# An antibody against a hydrophobic patch with a charged rim

How do you grip a patch of exposed leucines when acidic and basic side chains sit right beside it? The leucines call for hydrocarbon, while the charges need water or polar partners. That is the problem posed by this site on a bacterial universal stress protein, and we approach it through a ranked series of antibody Fv variants. All the structures and binding outcomes here are computed, and none is measured.

Here is the target: MPVAVVHADTPEGHAALTAAAREAAHGDGTTLVLVAVDDDGASGQRELDSVRADVTATLGTDGWELRTAVHDGDPVAALVDLVERSGAERLVVGSRDRNALGKFLLERRLQRLLLEAPVPVLVVKGTDADE

And here is the starting antibody: VH: QVQLVQSGAEVKKPGASVKVSCKASGYTFTDSIINWMRQAPGQGLEWMGWIIVLFDTTTYADKFQGRVTFTLDTSISTAYMELSRLRSDDTAVYYCARREISSGFEFEYWGQGTLVTVSS VL: DVVMTQSPLSLPVTLGQPASISCRSSQSVRRTSSHDFLHWYLQKPGQSPQLLIYLGSKRASGVPDRFSGSGSGTDFTLKISRVEAEDVGVYYCMQLLQGLYTFGQGTKLEIK

Structure prediction before any mutation:
Amino acid sequence: MPVAVVHADTPEGHAALTAAAREAAHGDGTTLVLVAVDDDGASGQRELDSVRADVTATLGTDGWELRTAVHDGDPVAALVDLVERSGAERLVVGSRDRNALGKFLLERRLQRLLLEAPVPVLVVKGTDADE
Amino acid sequence: QVQLVQSGAEVKKPGASVKVSCKASGYTFTDSIINWMRQAPGQGLEWMGWIIVLFDTTTYADKFQGRVTFTLDTSISTAYMELSRLRSDDTAVYYCARREISSGFEFEYWGQGTLVTVSS
Amino acid sequence: DVVMTQSPLSLPVTLGQPASISCRSSQSVRRTSSHDFLHWYLQKPGQSPQLLIYLGSKRASGVPDRFSGSGSGTDFTLKISRVEAEDVGVYYCMQLLQGLYTFGQGTKLEIK
Repeated sequence: MPVAVVHADTPEGHAALTAAAREAAHGDGTTLVLVAVDDDGASGQRELDSVRADVTATLGTDGWELRTAVHDGDPVAALVDLVERSGAERLVVGSRDRNALGKFLLERRLQRLLLEAPVPVLVVKGTDADE
Repeated sequence: QVQLVQSGAEVKKPGASVKVSCKASGYTFTDSIINWMRQAPGQGLEWMGWIIVLFDTTTYADKFQGRVTFTLDTSISTAYMELSRLRSDDTAVYYCARREISSGFEFEYWGQGTLVTVSS
Repeated sequence: DVVMTQSPLSLPVTLGQPASISCRSSQSVRRTSSHDFLHWYLQKPGQSPQLLIYLGSKRASGVPDRFSGSGSGTDFTLKISRVEAEDVGVYYCMQLLQGLYTFGQGTKLEIK
């Protein structure tokens, strides 16, 4: 079964890519890397090229596909729609760890994905201090 | 069975604070987003905000920002809502409701409600 | 700042007859190609609200099939094909937009 993952070029995003690939491989499926861009012109294409480079560096050349959408100011809605259309049964998202005061670092985007995604969401912490 | 049990009715004076508890059972507490609503006498439902239990992360409706605080005691599977600087128009029944963090579906389970009366 | 407007606000109905409640959003609640983040609740007299319909048209567990939801984007309808005495109460639509919930004003259904 395919496993969807939201791309971010961050330690937590890379952890999410790796976790999604591991999950997909366990089920003999592919990793679907989701990207919402705000422009379908040259700027958007440069962003997608950067994403491909980052994912290739993290996962290699095989076992994954990009799924992309252009959003109109609401990238979360585009990502949720990509998940629904993809047929994936799980969404993987990276999250930063807590700050020194133990207070939350959950980004607004992730909060909305937890509320709006049509499938179970696996949240993966980054590998900063705690690995 | 999933169950949310709230604390009992309270009577407060204007300017005081109230803290309503919502004790969960029948499911894994950390799999929850707890929402708080209120309903003034004869009025409709009003959403106050939510807390994602696993991450101890809150969002408050603009109307309540600065007066409401949601907290947790995970050792007893309990969520709390504290509303400060009470006014007479804060008189309402306060509800907690649960939705599952990983399902994307809405509030299936509600507490029984807690009447808070604010009178001088 | 989303406003949810229900109509009618009061709905007297004869037992066994159909009923229809409208909910209009000031902004689209369409989140995916197939789902609107619009839900319906019933609050029976003296009870907590209970979920009837979620994601525009899906019935919650245990909800009779005489309840149905339809519509999309900004305009939604809850229908009861044959009203029964146990259907008395206040019906609310609720939406989720950008992580924030909003309820409609409620529609009080009564048997006349």

Numbering runs sequentially along each chain, without a standard antibody scheme. Antibody residues are labelled heavy or light, and all others belong to the target. Each design is made from, and compared with, the best one so far, which we call the parent sequence.

At the start, heavy Ile33, Trp50, Phe55 and Arg99 gather over the patch around target Leu106, Leu114 and Leu115. The first light-chain loop, CDR-L1, faces the acidic target residues Asp74, Asp81, Glu84 and Glu116.

## Around Leu115 and the acidic rim

We begin with heavy G104A and light Q98H. As a result of these edits, predicted affinity drops. In the parent sequence, heavy Gly104 grazes Leu115, while light Gln98 rests against Arg112 and hydrogen-bonds through its backbone to Arg108. The variant has no reliable placement on the target, so we cannot tell which edit hurts.

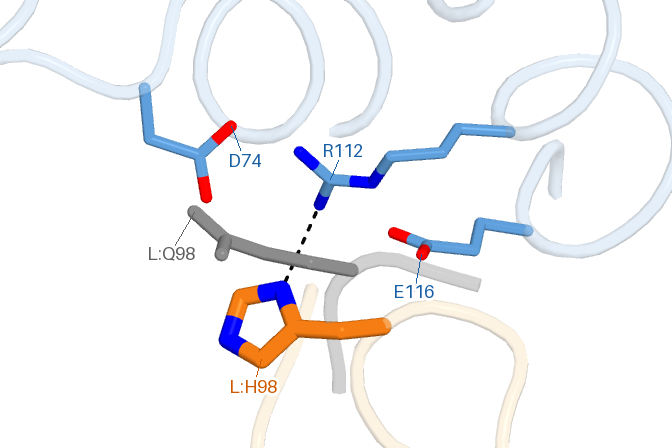
Light Q98H is shown near target Asp74, Arg112 and Glu116, with the old side chain gray, the new one orange and target residues blue. Each close-up shows one of several predicted models, with close polar atoms joined by dashes; only those that persist from model to model count as bonds in the text.

With heavy I33F and light S34I in place, modelled binding falls. Heavy Ile33 normally sits against Leu115, and light Ser34 hydrogen-bonds to Glu84. A phenyl ring may crowd the leucine, and isoleucine has no hydroxyl to offer the glutamate, but without a dependable structure these remain possible causes only.

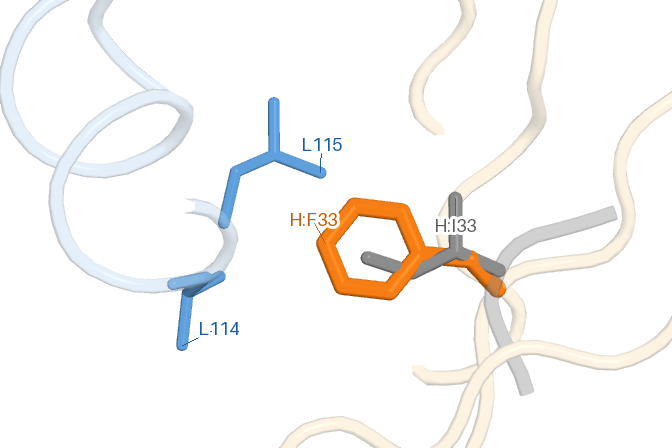
Heavy I33F appears beside target Leu114 and Leu115.

Here's the takeaway for heavy I52L with heavy T57I: predicted binding deteriorates sharply. Beforehand, heavy Ile52 just brushes Leu106, Gln111 and Leu114, and heavy Thr57 lies against Leu106 and Gln111. Moving a branch point and trading a hydroxyl for hydrocarbon sound mild, yet together they leave no convincing complex.

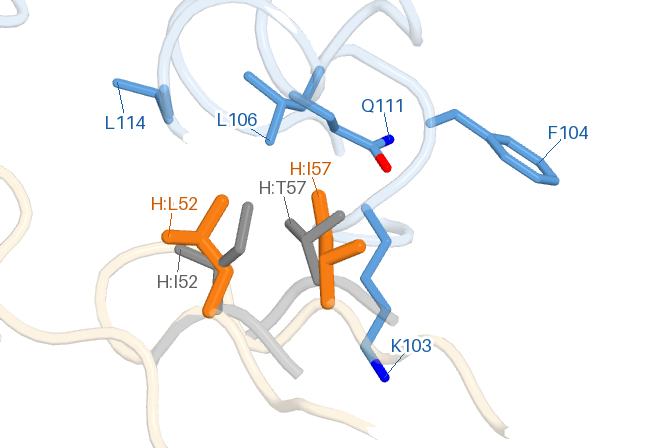
Heavy T57I and I52L are drawn with target Lys103, Phe104, Leu106, Gln111 and Leu114.

If you make heavy S102R, light H35F and light F37V, expected binding goes far down. All are contact positions: heavy Ser102 meets Pro120, light His35 hydrogen-bonds to Glu84, and light Phe37 leans on Glu116. The new arrangement is uncertain, and we cannot divide the blame.

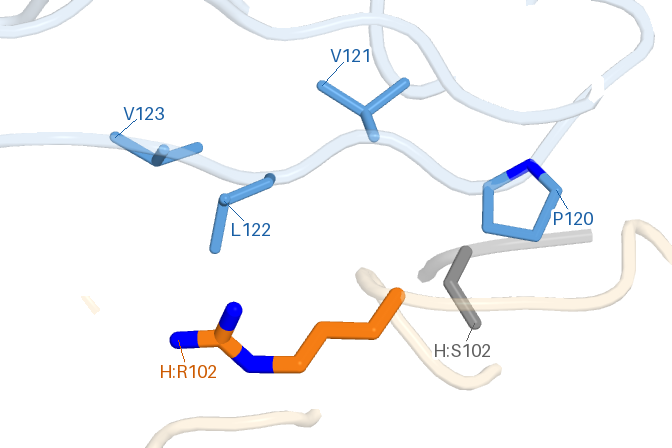
Heavy S102R is shown alongside target Pro120, Val121, Leu122 and Val123.

Now take light R31M alone. As a result of this edit, much of the predicted affinity is lost. Light Arg31 forms a salt bridge with Asp74, although it also lies near the like charge of Arg112. Methionine removes both attraction and repulsion, and no trustworthy pose emerges. The arginine's charge or polarity seems useful here on balance, at least in this parent sequence.

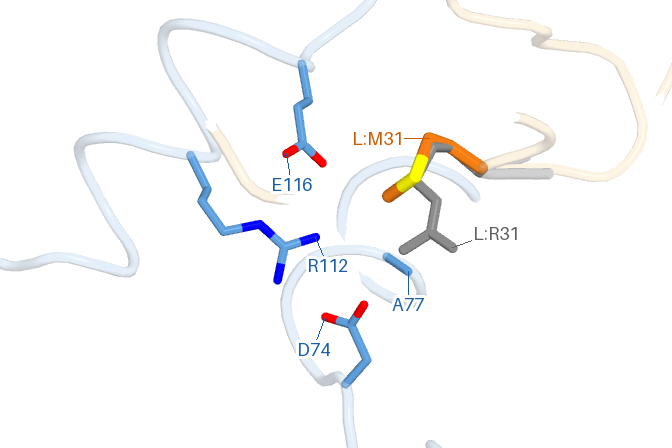
Light R31M appears with target Asp74, Ala77, Arg112 and Glu116.

## The leucine patch and its borders

With heavy R99K in place, computed binding stays about level. Lysine does what arginine does, lying against Leu115 and donating a hydrogen bond to its backbone, which suggests that either long, positive side chain can serve. Elsewhere, heavy Ile33 picks up Leu114 and light Gln98 loses its packing against Arg112, among other adjustments. The starting antibody remains the parent sequence.

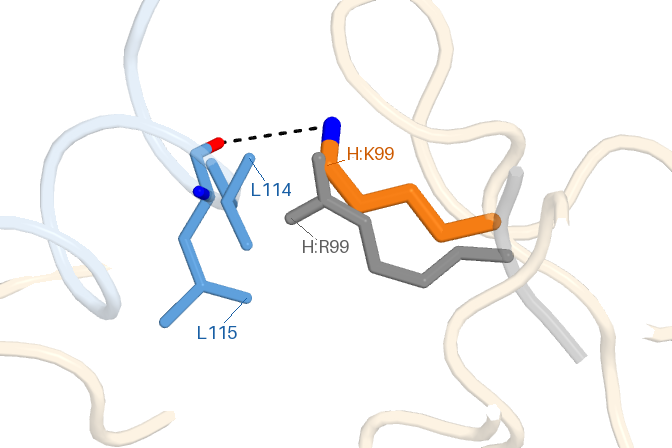
Heavy R99K is drawn next to target Leu114 and Leu115.

The takeaway for heavy I52M is that predicted binding improves. Where isoleucine only skims the surface, methionine settles against Gln111, Leu114 and Leu115, plausibly because its flexible, unbranched chain reaches farther. Nearby, heavy Asp56 gains contact with Lys103, and heavy Thr57 lets go of Gln111. We carry this edit forward.

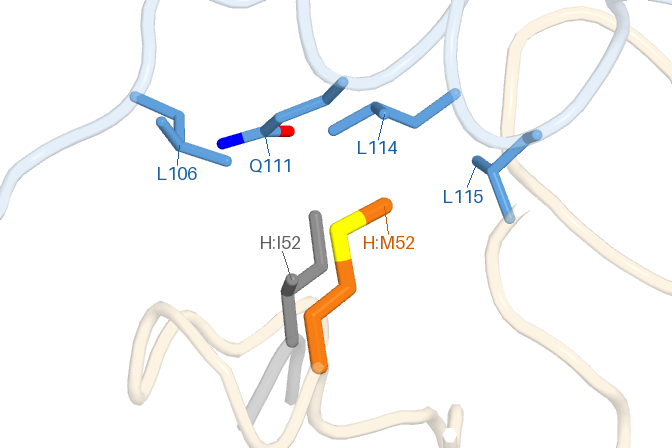
Heavy I52M is shown among target Leu106, Gln111, Leu114 and Leu115.

If you then make heavy M52V and light Y101K, modelled binding goes down. The short valine gives up the methionine's packing, and the lysine finds no steady partner where the tyrosine grazes Leu115. The antibody shifts, gaining a backbone hydrogen bond between heavy Ile101 and Val121, for example, but losing those from light Thr32 and Ser34 to Glu84. Either edit could drive that movement, and neither is kept.

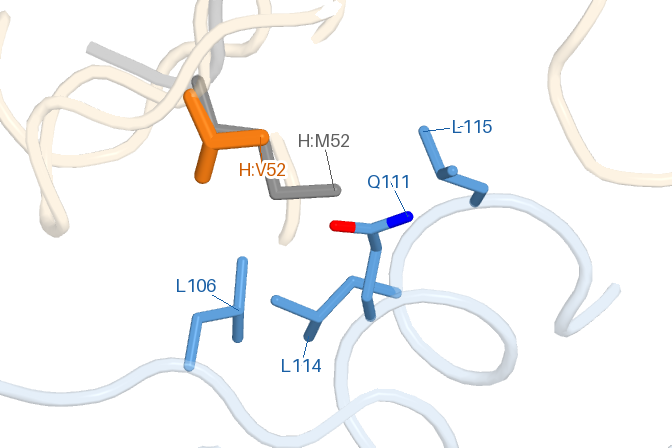
Heavy M52V appears with target Leu106, Gln111, Leu114 and Leu115.

As a result of heavy R99D and light T32N, a great deal of predicted affinity is lost. An aspartate side chain cannot replace the hydrogen bond that heavy Arg99 donates to the Leu115 backbone, and it brings negative charge toward an already acidic site. But light Thr32 also has a role, touching Val80 and Asp81 and hydrogen-bonding to Glu84. With no reliable pose, both edits stay suspect.

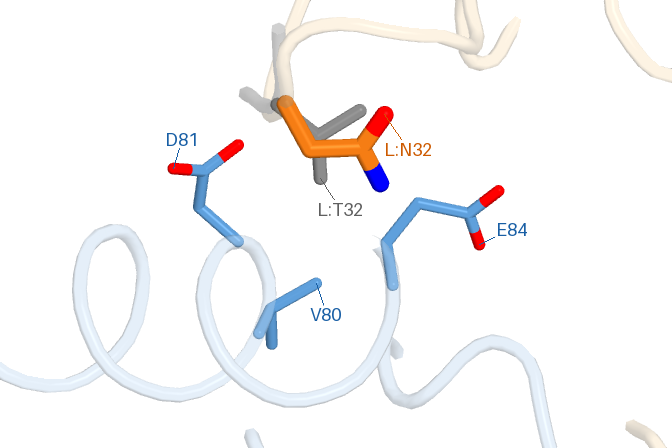
Light T32N is drawn beside target Val80, Asp81 and Glu84.

With heavy M52Q in place, expected binding falls steeply. Glutamine is about as long as methionine, but it would put a polar amide where the thioether meets Gln111, Leu114 and Leu115. The variant cannot be placed with confidence. Still, this single edit suggests that reach is not enough and that the position needs hydrophobic character.

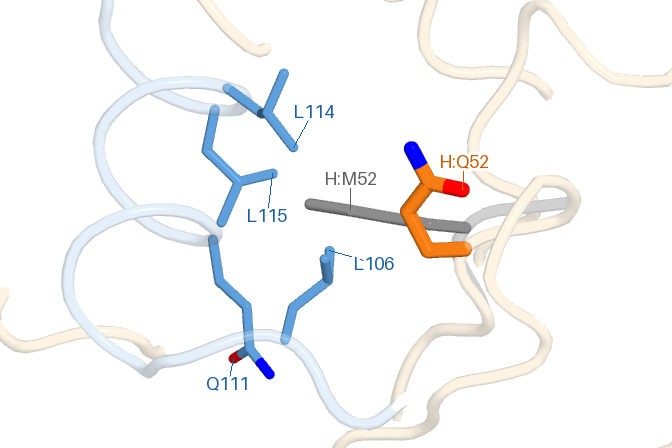
Heavy M52Q, laid onto the earlier design's pose, is shown with target Leu106, Gln111, Leu114 and Leu115.

## The light-chain loops at Glu84 and Glu116

Here's the takeaway for light H35F with light L96G: computed binding deteriorates. Phenylalanine gives up the histidine's hydrogen bond to Glu84, though it still lies against that residue and adds Pro118. Glycine loses the leucine's contact with Leu115, and the backbone bond from light Gln98 to Arg108 disappears too. Uncovering Leu115 is a plausible cost, but this design does not isolate it.

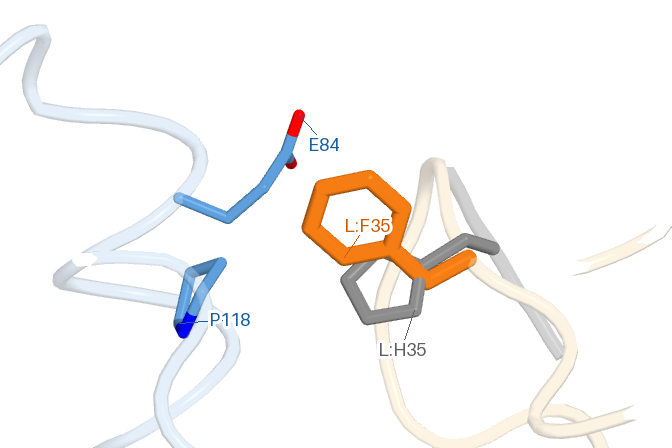
Light H35F appears next to target Glu84 and Pro118.

If you make heavy D56Q, light Q98Y and light G99K, predicted binding goes down a long way. In the parent sequence, heavy Asp56 touches Lys103, light Gln98 bonds to Arg108, and light Gly99 sits just within reach of Arg108, Leu115 and Glu116. A lysine might not fit in the glycine's space, though we have no dependable complex to check.

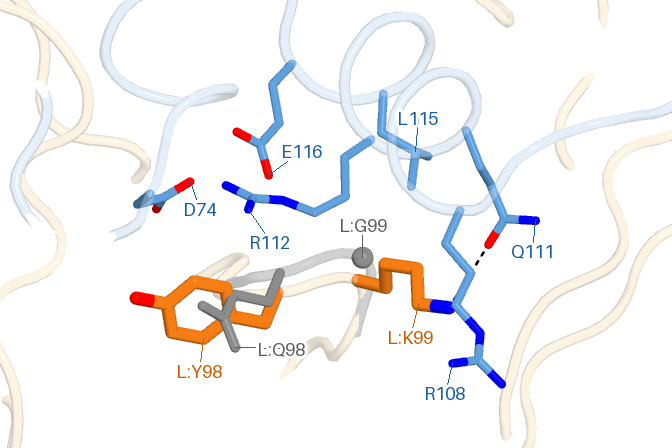
Light Q98Y and G99K are drawn with target Asp74, Arg108, Gln111, Arg112, Leu115 and Glu116.

Now combine light R30Q, H35F and Q98Y. As a result of these edits, predicted affinity is gained. Light Arg30 has no steady partner, whereas the glutamine hydrogen-bonds to Glu116. Light Phe35 again lies against Glu84 and Pro118. Light Tyr98 loses the bond to Arg108 and only skims Asp74, Arg112 and Glu116, while heavy Ser103 gains a backbone bond with Ala117.

Notice that light Arg31 leaves both Asp74 and Arg112, so its salt bridge is dispensable in this setting. Notice also that light H35F and Q98Y each appear in poorer designs with other companions. It is tempting to credit light R30Q, but we never see it alone. All three edits enter the parent sequence.

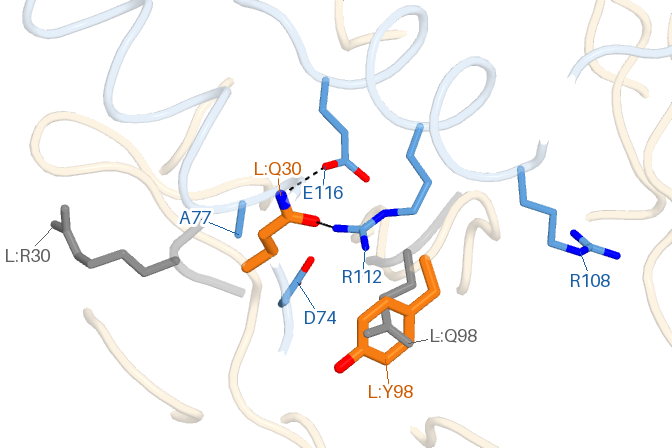
Light Q98Y and R30Q are shown with target Asp74, Ala77, Arg108, Arg112 and Glu116.

## CDR-H2 and the charged flanks

With heavy M52I and heavy F55Y in place, modelled binding rises. The restored isoleucine lacks the methionine's contact with Gln111 but now sits against Leu114 and Leu115. Tyrosine covers the same residues as phenylalanine: Phe104, Leu106, Leu114 and Val123. Across the interface, light Leu96 and the backbone of light Gly99 engage Glu116, while heavy Ser103 releases Ala117 and Val119. The local contacts do not readily explain the gain, and both edits go forward together.

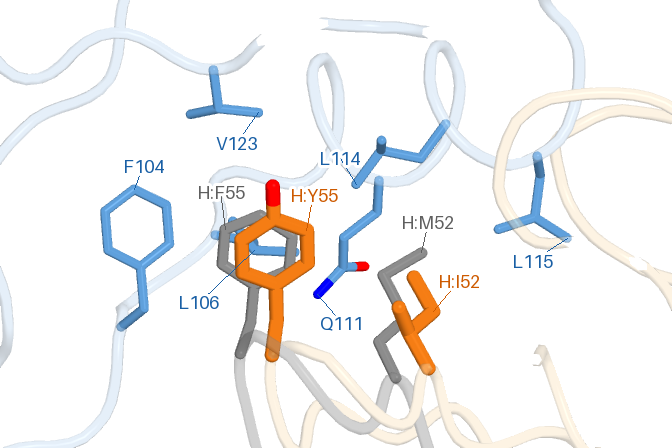
Heavy F55Y and M52I appear among target Phe104, Leu106, Gln111, Leu114, Leu115 and Val123.

For heavy Y55I with heavy T57K, the takeaway is that predicted binding weakens. Isoleucine leaves the ring's hydrophobic partners for Glu107 and Gln111, and lysine keeps the threonine's contact with Gln111 but loses Leu106. The antibody repositions. Heavy Leu54 and Ile101 gain contacts, but heavy Asp56 loses a salt bridge to Lys103 and heavy Arg99 its bond to Leu115. The ring may help hold the pose, although the lysine could also be what disturbs it.

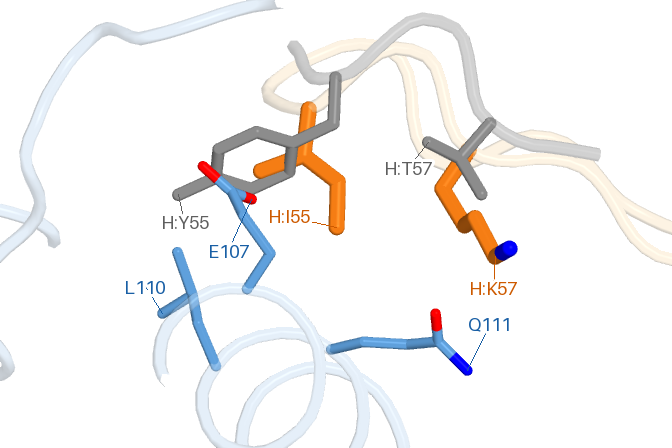
Heavy Y55I and T57K are drawn with target Glu107, Leu110 and Gln111, with the old binder laid onto the new pose.

If you make heavy D56S, light F37N and light G99Y, expected binding goes sharply down. These edits alter the salt-bridge partner of Lys103, the ring lying against Glu116, and the glycine whose backbone bonds to that same glutamate. Lost charge, lost packing or added bulk could each matter, and the variant has no credible pose to distinguish them.

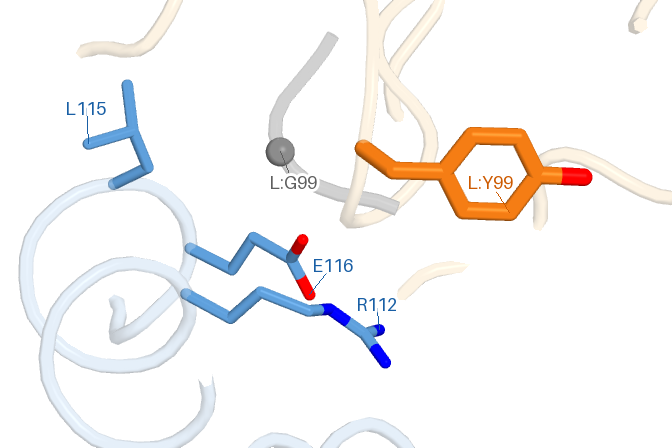
Light G99Y, laid onto the earlier design's pose, is shown with target Arg112, Leu115 and Glu116.

## The interface as a whole

The best design overall is the one produced by heavy M52I and F55Y. It differs from the start by heavy F55Y and light R30Q, H35F and Q98Y, with heavy position 52 back at isoleucine. It is predicted to bind far better than the start, and confidence in its modelled interface is moderate.

Here is its sequence: VH: QVQLVQSGAEVKKPGASVKVSCKASGYTFTDSIINWMRQAPGQGLEWMGWIIVLYDTTTYADKFQGRVTFTLDTSISTAYMELSRLRSDDTAVYYCARREISSGFEFEYWGQGTLVTVSS VL: DVVMTQSPLSLPVTLGQPASISCRSSQSVQRTSSFDFLHWYLQKPGQSPQLLIYLGSKRASGVPDRFSGSGSGTDFTLKISRVEAEDVGVYYCMQLLYGLYTFGQGTKLEIK

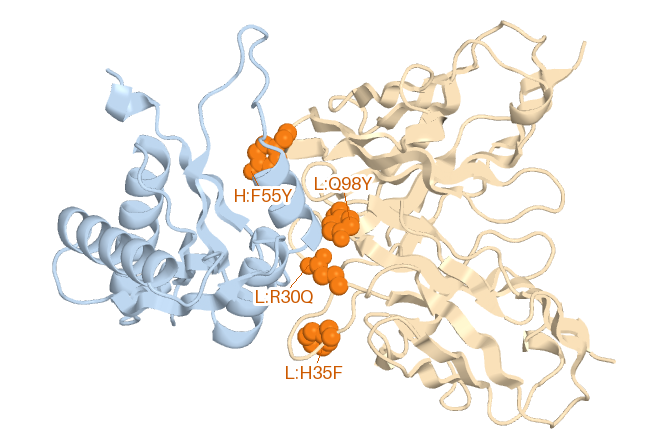
The whole complex is shown with the target pale blue, the antibody pale orange and the side chains that differ from the start as orange spheres.

So what does this target want? Over Leu106, Leu114 and Leu115, the predictions favor a hydrophobic cover from heavy Ile33 and Trp50, an aromatic ring at heavy 55, and methionine or isoleucine at heavy 52, depending on the surrounding sequence. At the edges of that cover, they favor arginine or lysine at heavy 99 for the Leu115 backbone, and keeping heavy Asp56 and Thr57 beside Lys103 and Leu106.

Along the acidic rim, they favor neutral hydrogen-bonding groups with rings alongside. Light Ser33 and Ser34 bond to Glu84, with light Thr32 and Phe35 resting against it. Light Gln30 and the backbone of light Gly99 bond to Glu116, flanked by light Phe37 and Leu96.

The clearest things to avoid are glutamine at heavy 52 and methionine at light 31, each tested alone. More tentatively, because the edits come in groups, the predictions disfavor an acid at heavy 99, a bulky side chain at light 99, and removing the ring at heavy 55 or light 37.